Substitutions in a minibinder against an Erwinia monooxygenase

The target is antibiotic biosynthesis monooxygenase from Erwinia.

Target sequence: MSDKNIRIVAKFISAAGKADELKKVLSAGIKPARAEEGCLHYDLYRSVEDGNVFLFHETWKDAQSVDIHGGQPHTTRSNPGVISYQGQKF

Starting binder sequence: SYEEKAAEAYRLYERVNRYPVGSEERRRAIRELMDFVRSAVKGRPMPNGPDVYSPEERREAKERLLDLLEEALEEGYLNLALLVLKILLAQ

Predicted structure:
Amino acid sequence: MSDKNIRIVAKFISAAGKADELKKVLSAGIKPARAEEGCLHYDLYRSVEDGNVFLFHETWKDAQSVDIHGGQPHTTRSNPGVISYQGQKF
Amino acid sequence: SYEEKAAEAYRLYERVNRYPVGSEERRRAIRELMDFVRSAVKGRPMPNGPDVYSPEERREAKERLLDLLEEALEEGYLNLALLVLKILLAQ
């Protein structure tokens, strides 16, 4: 595929009792991620039906921007109580 | 009511799953589901996450989430489509 925008969907699942703490940590990363030059949007959702499940929907300018994002302090910080992570590029 | 809307949305979702990815029948079923979902969530705030969003950002994020649902249905990413549908309907 071409060097077009990269869309990412990332799913986090917290351990029981850790969801509110995880929400705070993930939410704190929104402003810094949106401030990255290559970030076109950075959306966080939490499932109401299963409050331990979180979904990011993101778009980045290119693959380099995704790599830069993956190395940022606000991305590599410890995510308390995560028991599952799944990321998918579109 | 929420329960009635959810039941109808899940019925329409099941109809999408009856047809092969890429088929015209599936595309028509997706259009029906998306028309229903867009109507059902019209004027409602997004749950969870939008606490840090302006009203405009909430509307934009909702539209992006609806687009994600449609894309996931079209491509056959059924677990993702179901998760997104539940997030959208949980109002």
């Amino acid at each position: 595929m071409s060097d077009k925008n990269i869309r990412i969907v990332a799913k986090f699942i917290s351990a029981a009792g850790k969801a509110d703490e995880l929400k705070k940590v993930l939410s704190a990363g929104i402003k810094p991620a949106r401030a990255e030059e290559g970030c076109l949007h950075y959306d966080l959702y939490r499932s109401v039906e299963d409050g331990n499940v979180f979904l990011f929907h993101e778009t980045w300018k290119d693959a380099q921007s995704v790599d830069i994002h993956g190395g940022q302090p606000h991305t590599t910080r410890s995510n308390p109580g995560v028991i599952s992570y799944q990321g998918q590029k579109f | 009511s929420y329960e009635e809307k959810a039941a109808e949305a899940y019925r329409l979702y099941e109809r999408v799953n009856r047809y092969p990815v890429g088929s015209e029948e599936r595309r028509r079923a997706i259009r029906e589901l998306m028309d229903f979902v867009r109507s059902a969530v019209k004027g409602r705030p997004m749950p969870n996450g939008p606490d840090v969003y302006s009203p405009e950002e909430r509307r934009e994020a909702k539209e992006r989430l609806l687009d994600l649902l449609e894309e996931a249905l079209e491509e056959g990413y059924l677990n993702l489509a179901l998760l997104v549908l539940k997030i959208l309907l949980a109002q």

All structures and binding outcomes here come from computational prediction, not from measurement.

1. The first mutant carries A61W in the binder's helix 3, where the alanine's backbone hydrogen-bonds to target Y45. The modelled interaction gets much weaker, so the starting binder remains the working design. The tryptophan keeps that bond and adds contacts with target D43 and Y45, but binder N48 and Y53 lose their hydrogen bonds to the target backbone. The bulky ring probably disturbs the fit of the neighbouring loop.

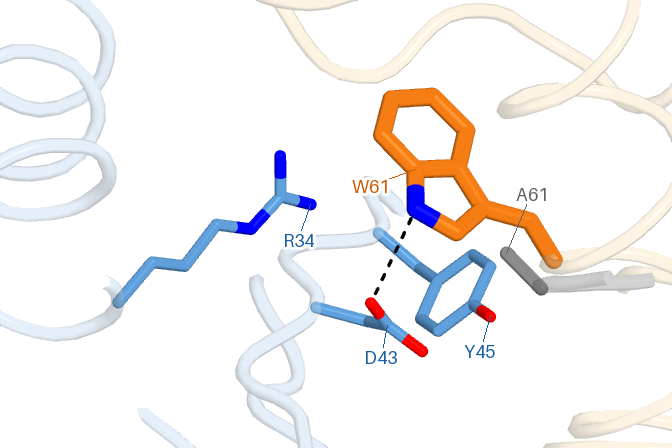
A61W near target R34, D43 and Y45, with the old side chain gray, the new one orange and target residues blue. These views use one predicted model apiece and draw its polar contacts as dashes; the text follows the consensus of the predictions, so the two can differ.

2. L68I changes a helix 3 leucine that rests against target V9, H57 and F90. The mutant is a far poorer predicted binder and is dropped. No reliable bound arrangement emerges. Isoleucine is just as hydrophobic but branches next to the backbone, which may suit neither the helix nor this patch.

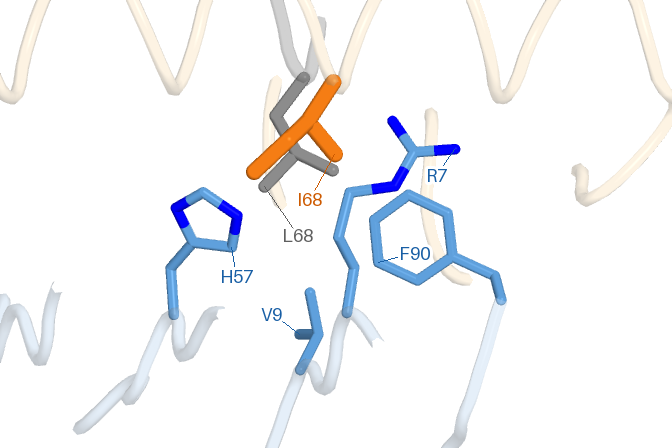
L68I with target R7, V9, H57 and F90.

3. A61L puts leucine in place of the binder alanine whose backbone bonds to target Y45. Predicted binding is essentially unchanged, and the working design keeps alanine. Leucine retains the bond and touches target D43 and Y45, while binder N48 lets go of target R46. The site seems to tolerate moderate bulk without rewarding it.

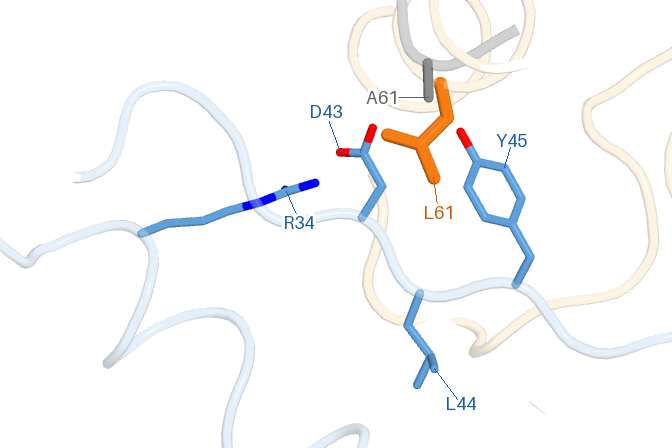
A61L with target R34, D43, L44 and Y45.

4. This mutant combines L68V, L82D and L83K. Binder L68 contacts target V9, H57 and F90; in helix 4, L83 lies against target V53 and L55, while L82 has no consistent partner. The modelled interaction weakens sharply, and the set is discarded. The complex cannot be placed with confidence. Swapping leucines for charged residues could harm the interface or the binder's fold, but no one substitution can be blamed.

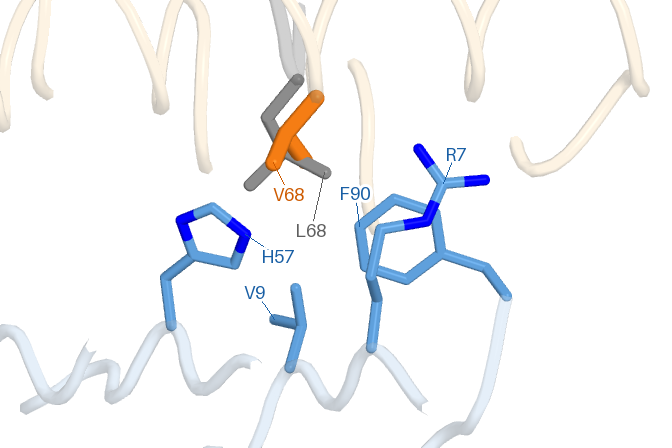
L68V, one of the combined substitutions, with target R7, V9, H57 and F90.

5. L68V alone shortens the binder side chain that meets target V9, H57 and F90. The result is a poorer predicted binder, so leucine stays. Valine still touches H57 and F90 but no longer V9. Like isoleucine, it branches early, suggesting that leucine's shape matters here. The contacts do not explain why valine costs less than isoleucine.

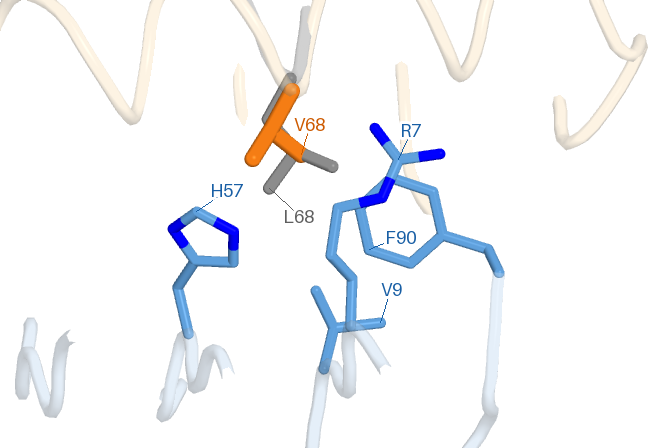
L68V with target R7, V9, H57 and F90.

6. P55E, Y77D and L80T are made together. Binder P55, in helix 3, has no stable target contact; Y77, in a loop, leans on target F90; and L80, in helix 4, covers target V9 and F90. The modelled interaction gets weaker, and none is kept. E55 finds no partner, D77 hydrogen-bonds to target Q88, and T80 only grazes target V9 and Q88. New polar contacts apparently fail to replace the hydrophobic cover over F90.

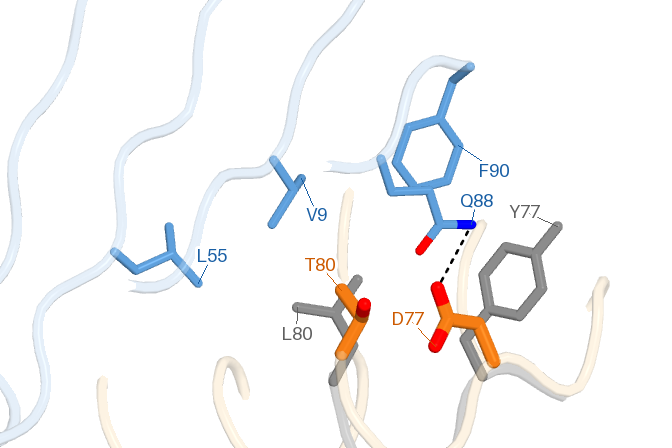
L80T and Y77D with target V9, L55, Q88 and F90.

7. Next, P55E accompanies Y77N and L80V, again changing the uninvolved binder proline and the residues against target F90 and V9. This too is a poorer predicted binder and is set aside. V80 reaches F90 but not V9, N77 merely brushes target Q88 and F90, and binder K86 loses its salt bridge to target E49. Smaller side chains may cover the patch less well, though P55E, shared with mutant 6, could also contribute.

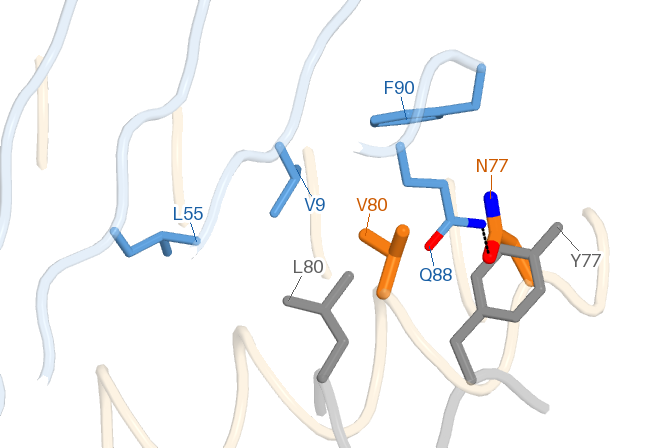
L80V and Y77N with target V9, L55, Q88 and F90.

8. R64L replaces a helix 3 arginine that lies against target H41, hydrogen-bonds to it and forms a salt bridge with target D43. The modelled interaction becomes far weaker, and arginine is retained. The binder shifts to a different pose, in which leucine has no lasting contact. This polar part of the target probably needs a polar partner.

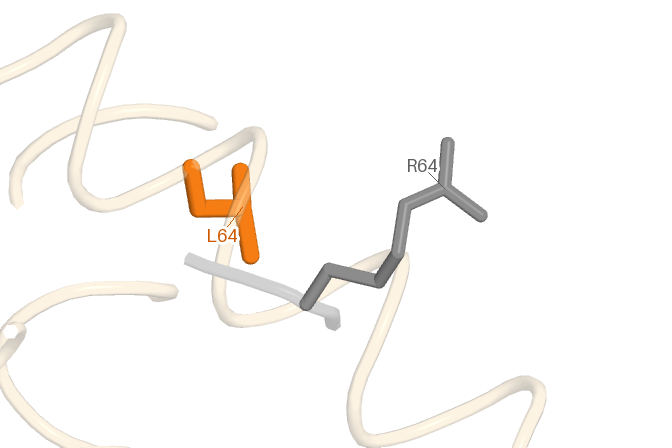
R64L, with the old binder laid onto the new pose and no target residue close enough to draw.

9. This mutant brings together R64S, E71W and A90Y. Binder R64 engages target H41 and D43; E71, in helix 3, pairs with target R7 and touches target F90; and A90, near the binder's end, touches target V48. It is a much better predicted binder and becomes the working design. S64 hydrogen-bonds to target D43 and H57, W71 lies against R7 and F90, and Y90 spans target V48 and E49. Binder D67 now forms a salt bridge with R7. The larger aromatic surfaces plausibly help, but this mutant cannot apportion credit.

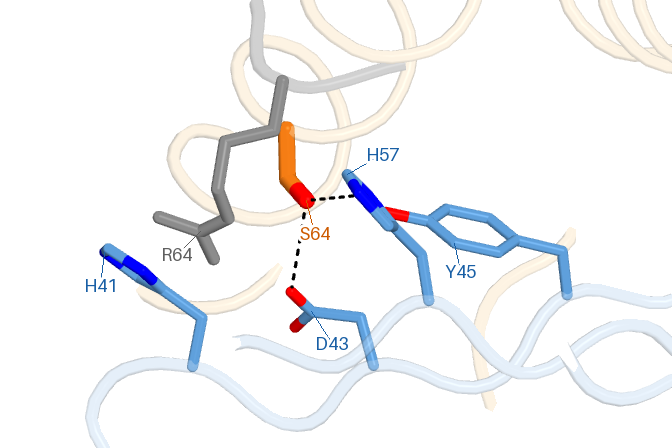
R64S, one of the combined substitutions, with target H41, D43, Y45 and H57.

10. In the new working design, loop residue D51 forms a salt bridge with target K23. D51Q makes the modelled interaction much weaker and is not adopted. Glutamine holds no target contact, and binder S64 loses its bond to target D43. The negative charge likely helps anchor this loop to the target's helix.

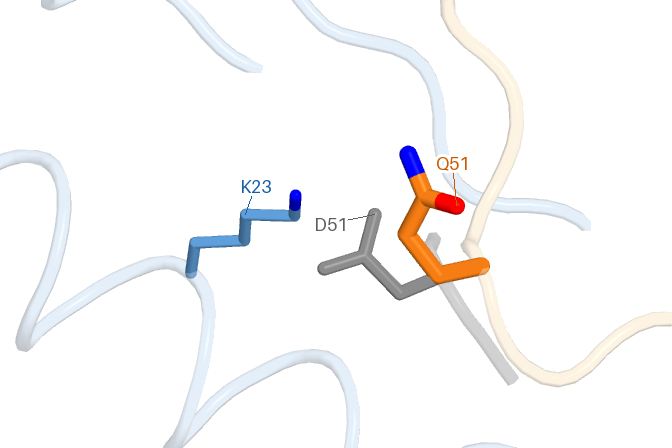
D51Q with target K23.

11. W71L exchanges the binder ring that lies against target R7 and F90 for leucine. A far poorer predicted binder results, so tryptophan stays. The pose changes, and leucine makes no persistent contact. Hydrophobicity alone seems insufficient: a broad aromatic face can accommodate both an arginine and a phenylalanine.

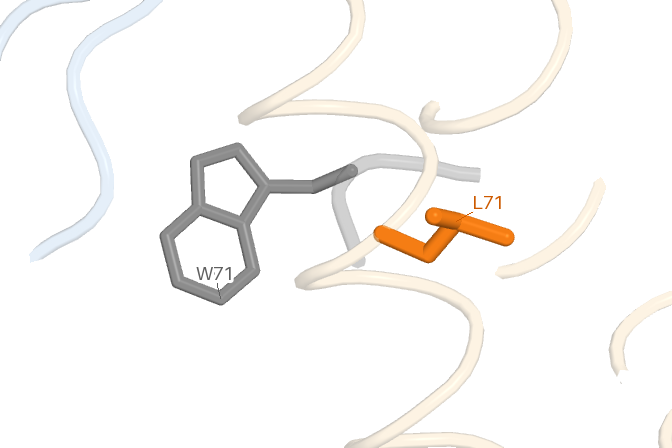
W71L, with the old binder superposed on the new pose and no target residue near enough to show.

12. L65Q, Y77A and L83V are combined. Binder L65, in helix 3, contacts target Y45, Y77 contacts target F90, and L83 now only skims target K11, V53 and L55. The modelled interaction is greatly weakened, and the working design stands. No dependable pose is found. Each substitution removes nonpolar surface, a plausible shared cause, but their effects cannot be separated.

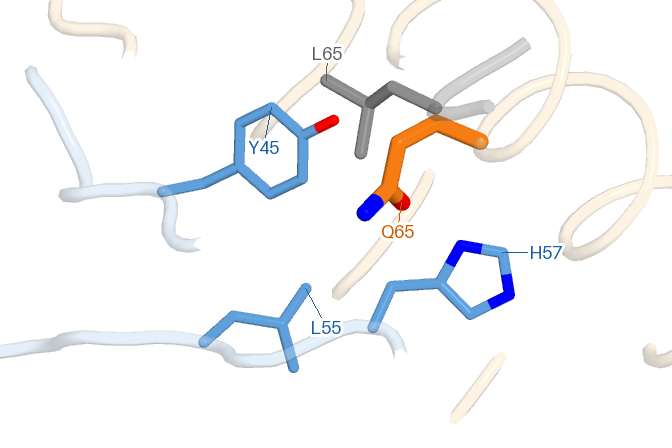
L65Q, one of the combined substitutions, with target Y45, L55 and H57.

13. A61W is now made in the current working design, where the alanine touches target D43 and Y45 and keeps its backbone bond to Y45. The mutant is a poorer predicted binder and is left behind. Tryptophan preserves these contacts and adds a bond to the backbone of target L44, but binder M46 comes off Y45. As in mutant 1, the ring appears to gain contacts at the loop's expense.

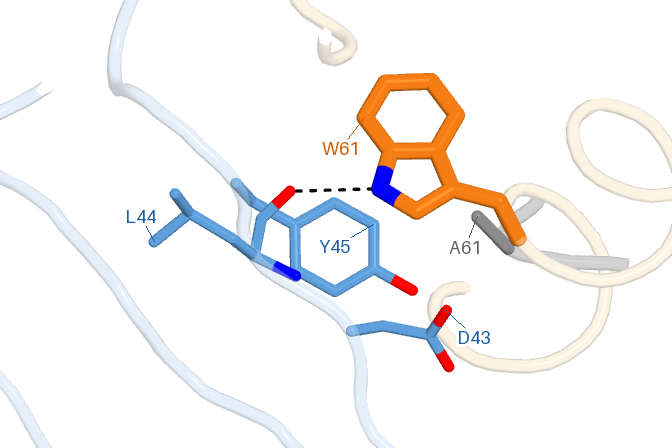
A61W with target D43, L44 and Y45.

14. This mutant carries E57R, A61V and I87T. In helix 3, binder E57 pairs with target R34 and A61 sits against target D43 and Y45; in helix 4, I87 also touches Y45. The modelled interaction gets far weaker, and nothing is carried forward. The binding arrangement is uncertain. Charge repulsion from R34 and poorer packing around Y45 are both possible, and neither is tested alone.

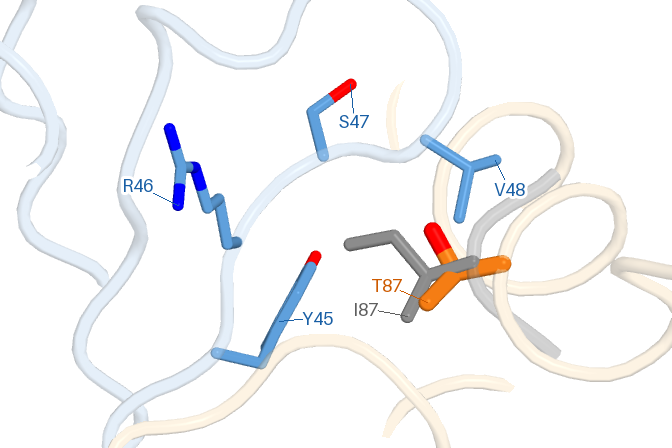
I87T, one of the combined substitutions, with target Y45, R46, S47 and V48.

15. M46L, D51A and I87Q change binder M46 and I87, both against target Y45, and D51, the partner of target K23. Together they give a poorer predicted binder, which is not kept. L46 still meets Y45, A51 scarcely reaches target K23 and S27, and Q87 leaves Y45 to bond with the backbone of target R46 and V48. These bonds may only partly offset the lost salt bridge and packing.

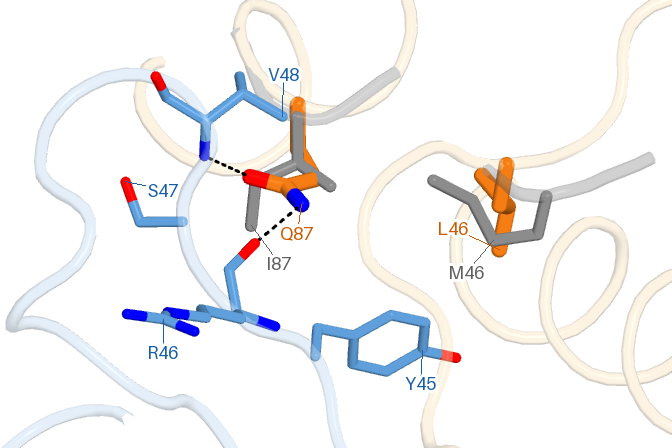
I87Q and M46L with target Y45, R46, S47 and V48.

16. D67R reverses the charge of the helix 3 aspartate paired with target R7. The modelled interaction weakens greatly, so aspartate remains. The arginine has no settled partner, and binder S64 loses its bond to target D43 and its backbone bond to target H57. Repulsion from R7 may disturb this stretch of helix.

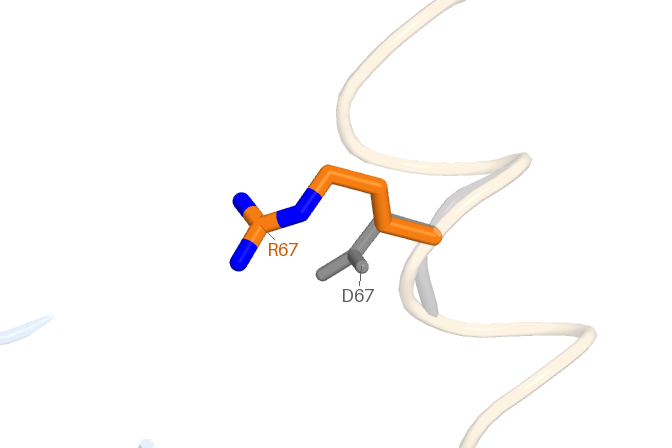
D67R, with the old binder laid onto the new pose and no target residue close enough to draw.

17. S64R restores the original binder residue where serine hydrogen-bonds to target D43 and H57. The modelled interaction gets stronger, and this mutant becomes the working design. Arginine again lies against target H41 and pairs with D43. That apparently outweighs its proximity to positive target R34, the loss of binder Y53's bond to R34, and the loss of binder D67's bridge to target R7. The gain in mutant 9 therefore probably comes from E71W, A90Y or both.

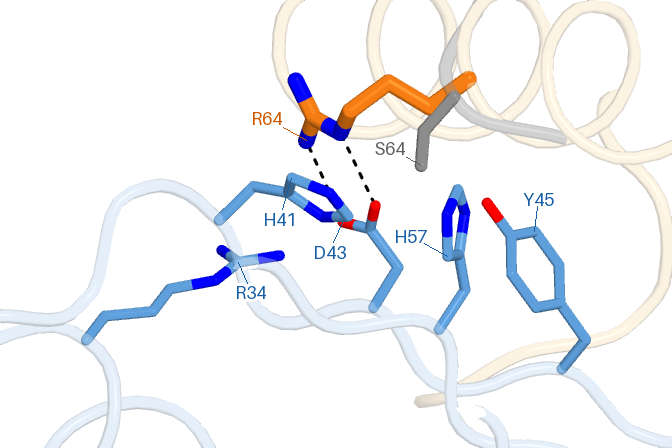
S64R with target R34, H41, D43, Y45 and H57.

18. M46Q, R64F and L80Y alter the binder residues that contact target Y45, target H41 and D43, and target V9, respectively. The combination is a much poorer predicted binder and is rejected. No trustworthy pose is obtained. Phenylalanine, like leucine in mutant 8, cannot pair with D43, although the other substitutions may matter as much.

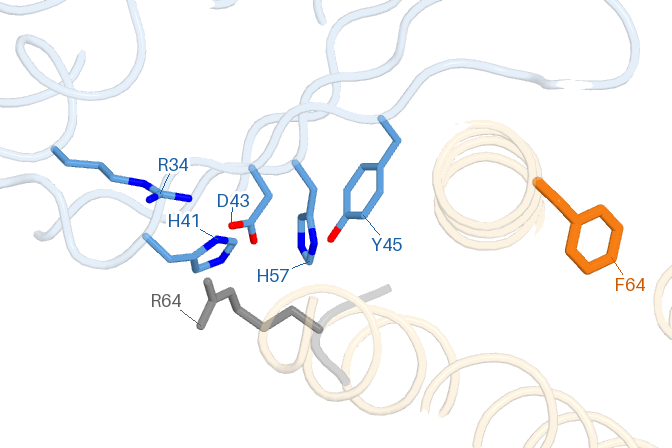
R64F, from the mutant laid onto the earlier design's pose, with target R34, H41, D43, Y45 and H57.

19. D51K puts lysine in place of the binder aspartate that pairs with target K23. The modelled interaction is far weaker, and the working design is unchanged. Lysine finds no regular partner, and binder N48 loses contact with target V48. Since neutral glutamine also fares badly, losing the salt bridge is a likelier common explanation than repulsion alone.

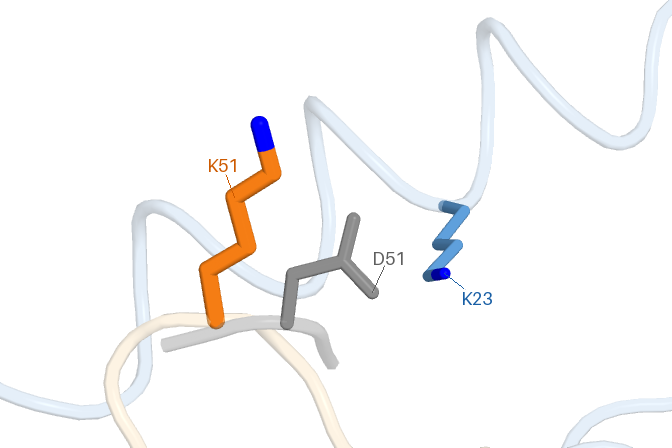
D51K with target K23.

The best design overall is mutant 17, a far better predicted binder than the start, with a confidently modelled interface. It differs from the start only by E71W and A90Y.

Final binder sequence: SYEEKAAEAYRLYERVNRYPVGSEERRRAIRELMDFVRSAVKGRPMPNGPDVYSPEERREAKERLLDLLEWALEEGYLNLALLVLKILLYQ

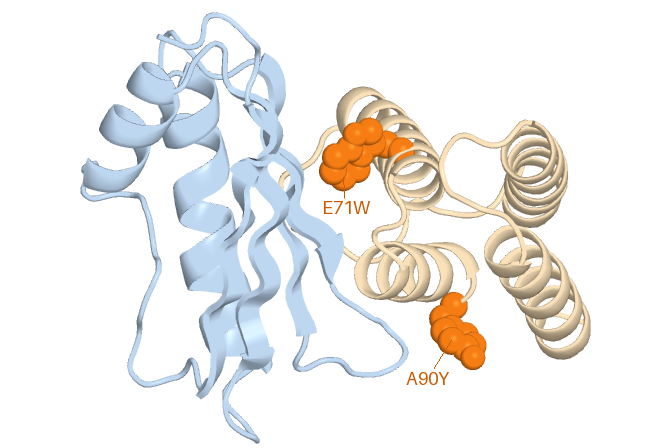
The whole final complex, with the target pale blue, the binder pale orange and the side chains that differ from the start as orange spheres.

The predictions favor hydrophobic cover over the target's strands, with leucine at binder position 68 against target V9 and H57 and tryptophan at 71 against target R7 and F90. Binder Y77 and L80 complete that patch, M46, L65 and I87 surround target Y45, and Y90 covers target V48 and E49, though these positions are changed only in combinations. Position 61 does best with a small or moderate side chain.

The predictions also favor complementary charges: binder D51 for target K23, and R64 for target D43. Binder E57 and K86 pair with target R34 and E49 but are not tested singly. The substitutions to avoid, on this computed evidence, are tryptophan at 61, a nonpolar residue at 64, isoleucine or valine at 68, leucine at 71, loss of the negative charge at 51, and arginine at 67.